Lysine stands out on an otherwise largely acidic and aromatic face of the target, a PIN domain-containing protein from Ignavibacteria. The binder set against this face is an antibody Fv.

Target: MGYLLDSNIIIYASKVENEYVREFIKLNSPFVSFVSVIEVMGFNFPKIEEKEFLEDFFQSAIIHLITNETIKKAVLLKQNKKIALGDSIIAATAIENNLTLVTHNTKDFNWIENLSILDPIKEQ

Starting design: VH: EVKLEESGGGLVQAGGSMKLSCVASGFTFSNFLMNWVRQSPEKGLEWVAEIFSKRYNYATHYAESVKGRFSISRDDSRSTVYLQMNNLRAEDTGIYYCTRPESFFRDRDVYWGQGTSVTVSS VL: DIVLTQSPASLAVSPGQRATISCRPSESSRGGRIISINWFQQKPGQPPKLLIYATSRLASGVPARFTGSGSGTDFSLNIHPMEEDDIAMYFCQQSSLYPYTFGGGTKLEIK

The two are predicted to dock like this:
């Protein structure tokens, strides 16, 4: 089973308290979308350790490029419901490549047909 | 301060069994995956086994050389990781280290115990 | 398995000079995952100690005279200036792909 991380999950992996997200990444070798590089690295990081983690993560990550099929699916998603541009591209990438989308923002995506979703975050 | 203390090593005959233990302190043990690594003069450093946290159902991975003979396990209530070694061979001789590996570049260190010596006699 | 070939097996360097140790993985990537290299120092009677992670990042408390670099199938550890305290075995490691593997080691001595 293949996985695609949304941008927020990648940011969560950089936080010291979120070892469980890093374990998930190590166990499952998830993919990322090209758009996540921009969304994540465009963040203002107050801690240098978090920025360094994210740089190293993207250097080793398996990144899916945006294809014509990705664009077609993202266009259809945006026509169906108000969805952010980045989210539409991430969802389209997951559908195109038959990947399970890993996200905590399940309500942003659960309306999408043929998209499998996993929320890795547990309240404690 | 993170500490890892191995025990249970010693002399054992080929074909025998031995169980190693590693008691951890200074961190929330149940949140971390753990490794065993061994070292011998002839083979150098060899990764042996890995066990994930309870969240991932204690998923395990093994080096091919020990698969089917060794079993890694953990007891989170005791902050302890174990290595059950069965059908021991001379080539299993070495110093066995318990480690908490780098968490995918987040931790800026890897923690090692002092090691416990295992000698397999023929 | 990713084989890590270290060279030289032994190296003698005068204090104040530069020591360079090479690590060459048998593959640069597998399944799209690009390999990075960790470096460990081991002194007699001690467990290995992490020096460098993610190819070039200094581990906690490691002096800046240690530098890691490289990409693809060519990685190196550089020590400059060499100090007597640096006499040790040095190992490279990859932990990107199962099984995790180590180089054969390089013995660093004072010339």
């Amino acid at each position: 089973m293949g996985y695609l991380l949304d941008s927020n999950i990648i940011i969560y992996a950089s936080k010291v308290e979120n070892e469980y997200v890093r374990e998930f990444i190590k166990l499952n070798s998830p993919f990322v979308s090209f758009v996540s590089v921009i969304e994540v690295m465009g963040f203002n990081f107050p801690k240098i350790e978090e920025k360094e983690f994210l740089e190293d993560f993207f250097q080793s990550a398996i990144i899916h490029l945006i294809t014509n099929e990705t664009i077609k699916k993202a266009v259809l998603l945006k026509q169906n419901k108000k969805i952010a541009l980045g989210d539409s591209i991430i969802a389209a990438t997951a559908i195109e490549n038959n990947l399970t989308l890993v996200t905590h923002n399940t309500k942003d995506f659960n309306w999408i047909e043929n998209l499998s979703i996993l929320d890795p975050i547990k309240e404690q | 301060e993170v500490k890892l203390e191995e025990s249970g090593g010693g002399l054992v005959q080929a074909g025998g069994s031995m169980k190693l233990s590693c008691v951890a302190s200074g961190f929330t043990f149940s949140n971390f995956l753990m490794n065993w690594v061994r070292q011998s003069p002839e083979k150098g450093l060899e990764w042996v086994a890995e066990i994930f946290s309870k969240r991932y159902n204690y998923a395990t991975h093994y080096a091919e050389s020990v698969k089917g003979r060794f079993s890694i396990s953990r007891d989170d209530s005791r902050s302890t990781v174990y290595l059950q070694m069965n059908n021991l061979r001379a080539e299993d001789t070495g110093i066995y280290y318990c480690t908490r590996p780098e968490s995918f570049f987040r931790d800026r260190d890897v923690y090692w115990g002092q090691g416990t010596s295992v000698t397999v006699s023929s | 398995d990713i084989v890590l070939t270290q060279s030289p097996a032994s190296l003698a360097v005068s204090p104040g000079q530069r020591a360079t140790i090479s690590c060459r993985p048998s593959e640069s990537s597998r399944g799209g995952r690009i390999i990075s290299i960790n470096w460990f120092q081991q002194k007699p009677g001690q467990p290995p100690k992490l020096l460098i992670y993610a190819t070039s990042r200094l581990a906690s408390g490691v002096p800046a005279r240690f530098t890691g670099s490289g990409s693809g199938t060519d990685f190196s550890l550089n020590i400059h200036p060499m100090e007597e305290d640096d006499i040790a075995m040095y190992f490279c490691q990859q932990s990107s792909l199962y099984p995790y593997t180590f180089g054969g080691g390089t013995k660093l001595e004072i010339k």

All structures and outcomes here are computed, not measured. Numbering runs sequentially along each chain and follows no antibody scheme. Binder residues are marked heavy or light, and other numbered residues belong to the target.

At the start, light Tyr100 hydrogen-bonds to that lysine, Lys26, and light Arg57 forms salt bridges with Glu52, Glu55 and Asp56. Heavy Phe52 and heavy Tyr56 rest against Glu23, while heavy Phe104 and heavy Phe105 meet Phe53. Each step modifies the best design so far, the incumbent, and is kept only if it scores above it.

The first step, heavy P101W, leaves predicted binding about the same. This CDR-H3 proline has no lasting contact with the target, and the much larger tryptophan only grazes Lys26. The added bulk apparently buries little surface, and proline stays.

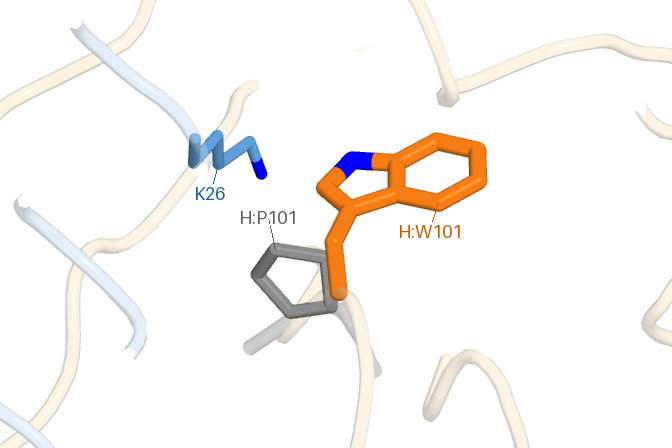
Heavy P101W, with the old side chain in gray, the new one in orange and target Lys26 in blue. The close-ups each come from a single predicted structure, whose polar contacts are dashed; the text goes by what most predictions agree on, which may be fewer bonds.

Light Y100W scores far below the incumbent. The CDR-L3 tyrosine both lies against Lys26 and hydrogen-bonds to it, whereas with tryptophan the model finds no reliable placement for the antibody. A tyrosine hydroxyl can accept a hydrogen bond from lysine; the bulkier indole has no equivalent group, which may explain the loss.

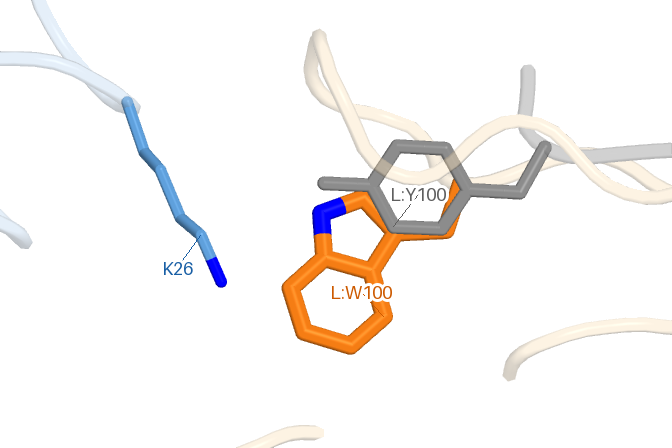
Light Y100W beside target Lys26.

With light R33Y, predicted binding is much weaker. The CDR-L1 arginine only brushes Ile25, Ser29, Ser60 and Ile62, yet the tyrosine variant has no convincing bound arrangement. Such faint contacts do not explain so large an effect, though charge or flexibility may matter.

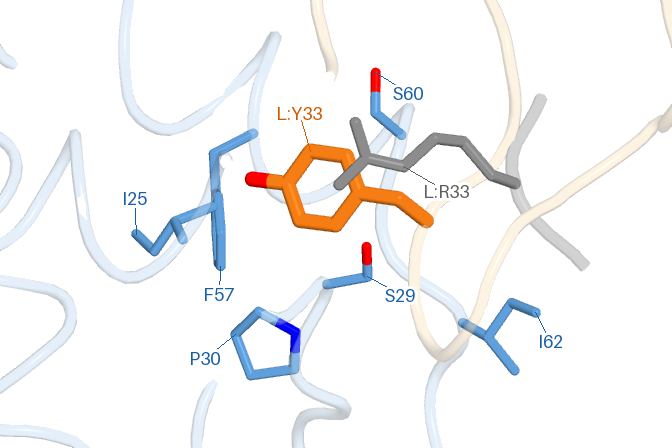
Light R33Y among target Ile25, Ser29, Phe57, Ser60 and Ile62.

Light G31Y, in the same loop, brings a large predicted loss. The glycine just reaches Ile62, and the variant cannot be placed with confidence. Glycine permits backbone angles that other residues resist, so tyrosine may distort the loop.

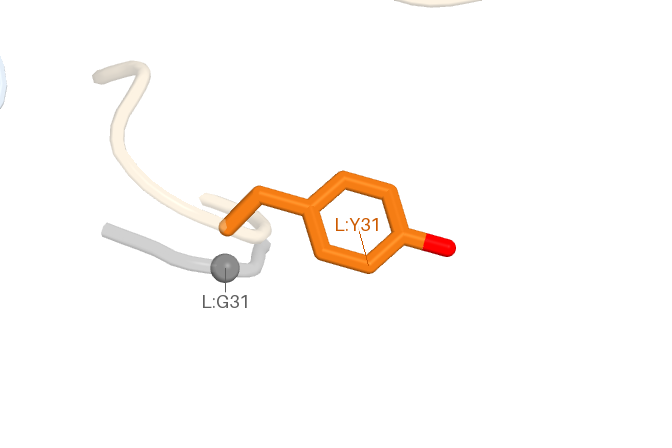
Light G31Y laid onto the earlier design's pose, with no target residue near enough to draw.

Heavy R55L makes the design less likely to bind, by the model. In CDR-H2, the arginine's glancing contacts with Tyr20 and Gln124 give way to an equally faint leucine contact with Glu17, and light Arg57 stops packing against Glu52. Removing a positive charge near an acidic surface is a plausible cost.

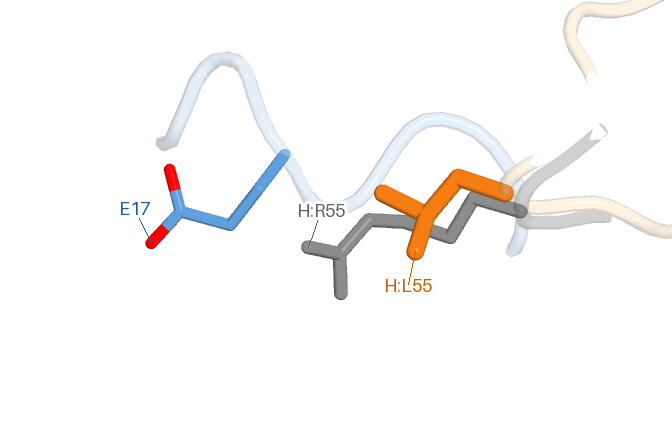
Heavy R55L near target Glu17, with the old binder laid onto the new pose.

Heavy F104Y and light R57Y, made together, score below the incumbent. The CDR-H3 ring trades Phe53 for Arg22. The CDR-L2 tyrosine still lies against Asp56 but cannot form the arginine's salt bridges to the acidic cluster. Lost charge pairing is a likely contributor, although this step cannot separate the two changes.

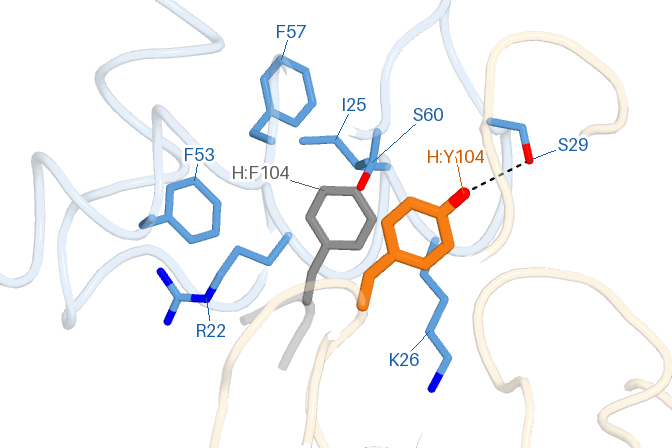
Heavy F104Y with target residues including Arg22, Lys26, Phe53 and Phe57.

Heavy Y56K scores far below the incumbent. The CDR-H2 tyrosine rests on Tyr20 and Glu23, and the model cannot settle where the lysine variant sits. Despite the nearby glutamate, a flexible charged chain seems a poor substitute for nonpolar packing.

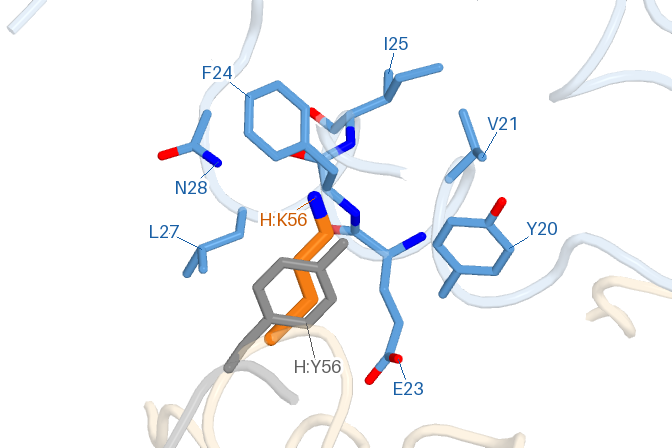
Heavy Y56K laid onto the earlier design's pose, near target Tyr20, Glu23 and Leu27.

Light R33L is much less likely to bind, by the model. The arginine's faint contacts with Ile25, Ser29, Ser60 and Ile62 give way to an uncertain placement. Since aromatic and aliphatic replacements both fare badly, arginine's reach or charged tip is probably important.

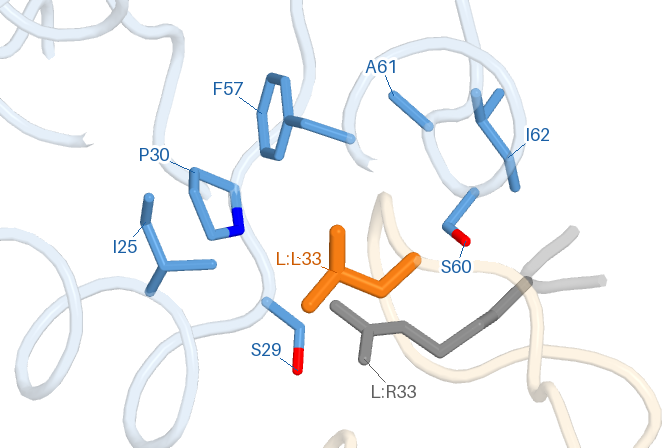
Light R33L among target Ile25, Ser29, Phe57, Ser60 and Ile62.

Light S96N yields a predicted gain and becomes the incumbent. The CDR-L3 serine has no consistent target contact, and the asparagine only skims Ser60. Elsewhere, however, light Arg33 acquires a hydrogen bond to the Ser60 backbone. The benefit may therefore be indirect, with the slightly longer polar side chain helping to position the neighboring CDR-L1.

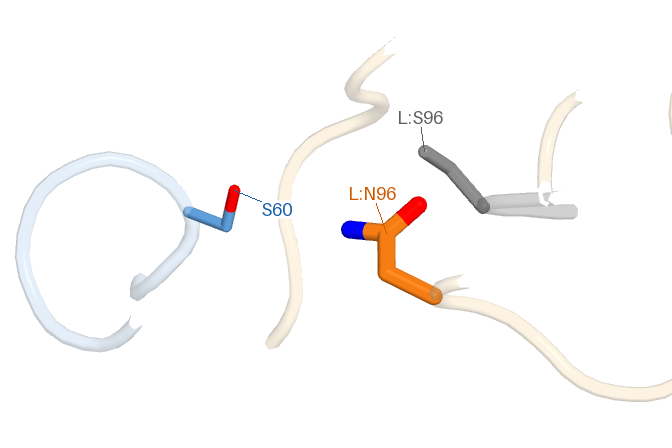
Light S96N beside target Ser60.

Heavy F105P with light I34K makes predicted binding stronger, and both are carried forward. In the incumbent, heavy Phe105 spreads across Ser14, Lys15, Val16, Glu49, Glu50 and Phe53, while proline keeps only Val16 and Glu49. In CDR-L1, light Lys34 preserves the isoleucine's backbone hydrogen bond with Ser60 and its packing on Ser60 and Ile62, but leaves Ala61. Heavy Arg55 and heavy Tyr56 gain hydrogen bonds to the Glu17 backbone while losing their packing on Tyr20 and Glu23 respectively, and heavy Arg108 loses a salt bridge with Asp56. Proline may stiffen CDR-H3 and lysine may suit the acidic target, but neither can take the credit alone.

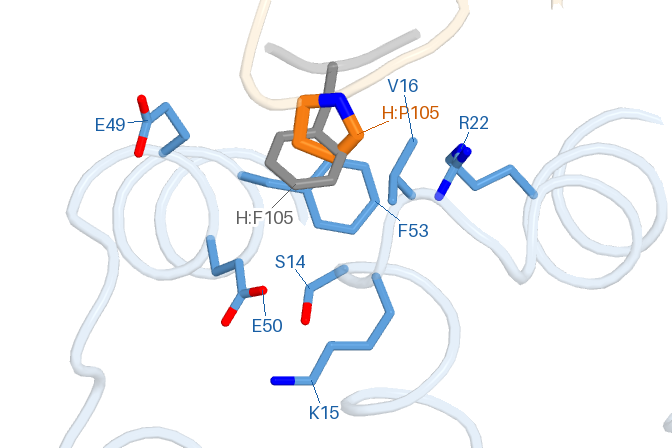
Heavy F105P with target residues including Ser14, Val16, Glu49 and Phe53.

Light G32T produces a large predicted loss. The CDR-L1 glycine pairs its backbone with those of Ser29 and Ile62. Threonine keeps the Ile62 pairing, bonds differently to the Ser29 backbone and presses against Ser29 and Phe31. Farther away, heavy Phe52 shifts from Glu19 to Lys26 and Leu27, and heavy Arg55 lets go of Glu17. A side chain here seems to lever the antibody out of position.

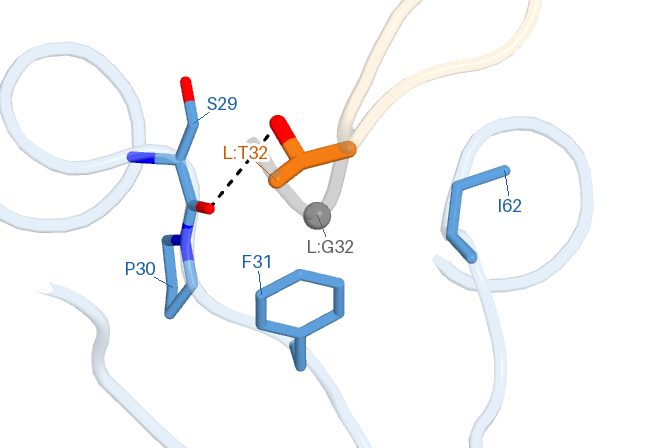
Light G32T against target Ser29, Pro30, Phe31 and Ile62.

After light R57N, predicted binding is weaker. The CDR-L2 arginine bridges to Glu52, Glu55 and Asp56, whereas the short, neutral asparagine has no lasting hold on the target. Heavy Arg55 also loses its packing on Glu17. This single change supports the inference that the acidic cluster favors a long, positive side chain.

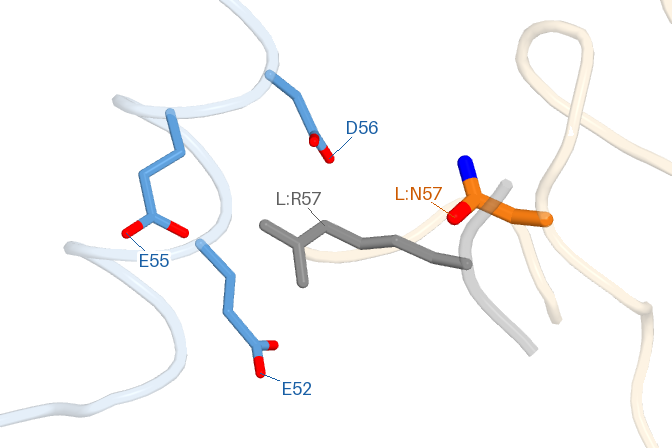
Light R57N facing target Glu52, Glu55 and Asp56.

Light G32A combined with light Y98N scores far below the incumbent. Alanine meets Phe31 and retains the backbone bond with Ile62, but loses the one with Ser29. In CDR-L3, asparagine replaces the tyrosine's packing on Lys26 and Leu27 with a hydrogen bond to Lys26. Heavy-chain hydrogen bonds to Glu19 and Glu23 also disappear. Either change could be responsible, though the threonine result casts suspicion on removing the glycine.

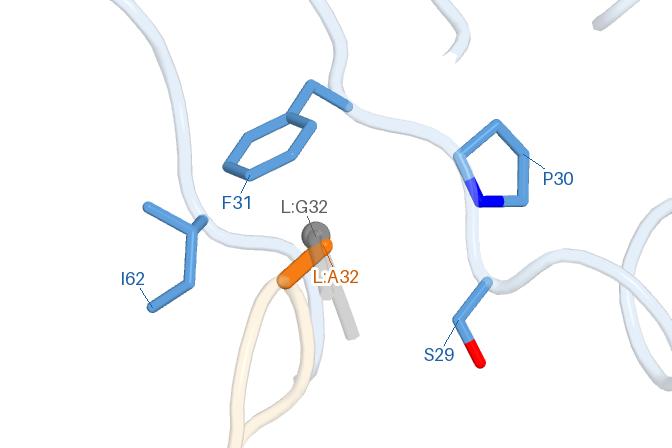
Light G32A against target Ser29, Pro30, Phe31 and Ile62.

Heavy Y56V is more likely to bind, by the model, and is kept. In the incumbent, the tyrosine hydrogen-bonds to the backbones of Glu17 and Glu19 and lies along Asn18, Glu19 and Tyr20. Valine gives up those bonds and nestles against Glu19, Tyr20 and Glu23, while heavy Arg55 and light Arg30 also lose hydrogen bonds. The contacts do not fully explain the gain, but the contrast with lysine suggests that compact nonpolar packing suits this spot.

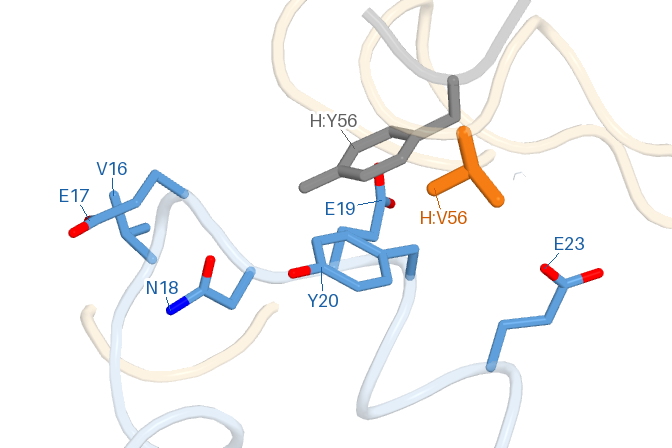
Heavy Y56V with target residues including Glu17, Glu19, Tyr20 and Glu23.

The best design overall carries heavy Y56V, heavy F105P, light I34K and light S96N. It scores far above the start, and its interface is confidently predicted.

Final design: VH: EVKLEESGGGLVQAGGSMKLSCVASGFTFSNFLMNWVRQSPEKGLEWVAEIFSKRVNYATHYAESVKGRFSISRDDSRSTVYLQMNNLRAEDTGIYYCTRPESFPRDRDVYWGQGTSVTVSS VL: DIVLTQSPASLAVSPGQRATISCRPSESSRGGRKISINWFQQKPGQPPKLLIYATSRLASGVPARFTGSGSGTDFSLNIHPMEEDDIAMYFCQQSNLYPYTFGGGTKLEIK

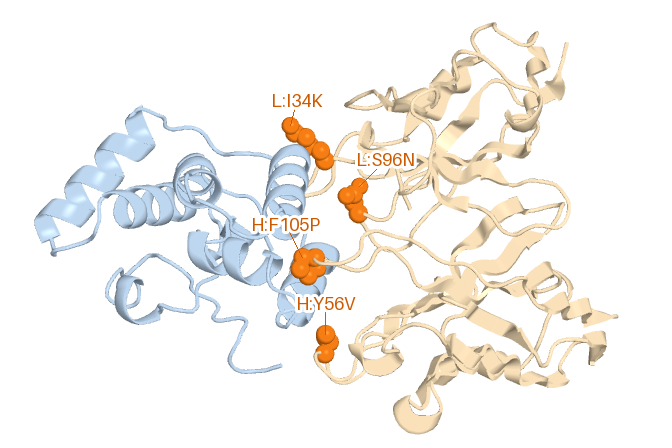
The final complex, with the target pale blue, the binder pale orange and the changed side chains as orange spheres.

Against this target, the predictions favor arginine at light 57 for the acidic cluster, tyrosine at light 100 for Lys26, and possibly tyrosine at light 98 beside it. In CDR-L1 they favor glycine at light 31 and 32, which seems to allow a close backbone approach, and arginine at light 33. On the heavy side they favor arginine at 55 near Glu17 and a compact nonpolar residue at 56, with phenylalanine at 104 retained against Phe53. They also favor asparagine at light 96 and, as a pair, proline at heavy 105 and lysine at light 34. The changes to avoid are adding side chains to the two glycines, neutralizing those arginines, enlarging light 100 to tryptophan and placing lysine at heavy 56.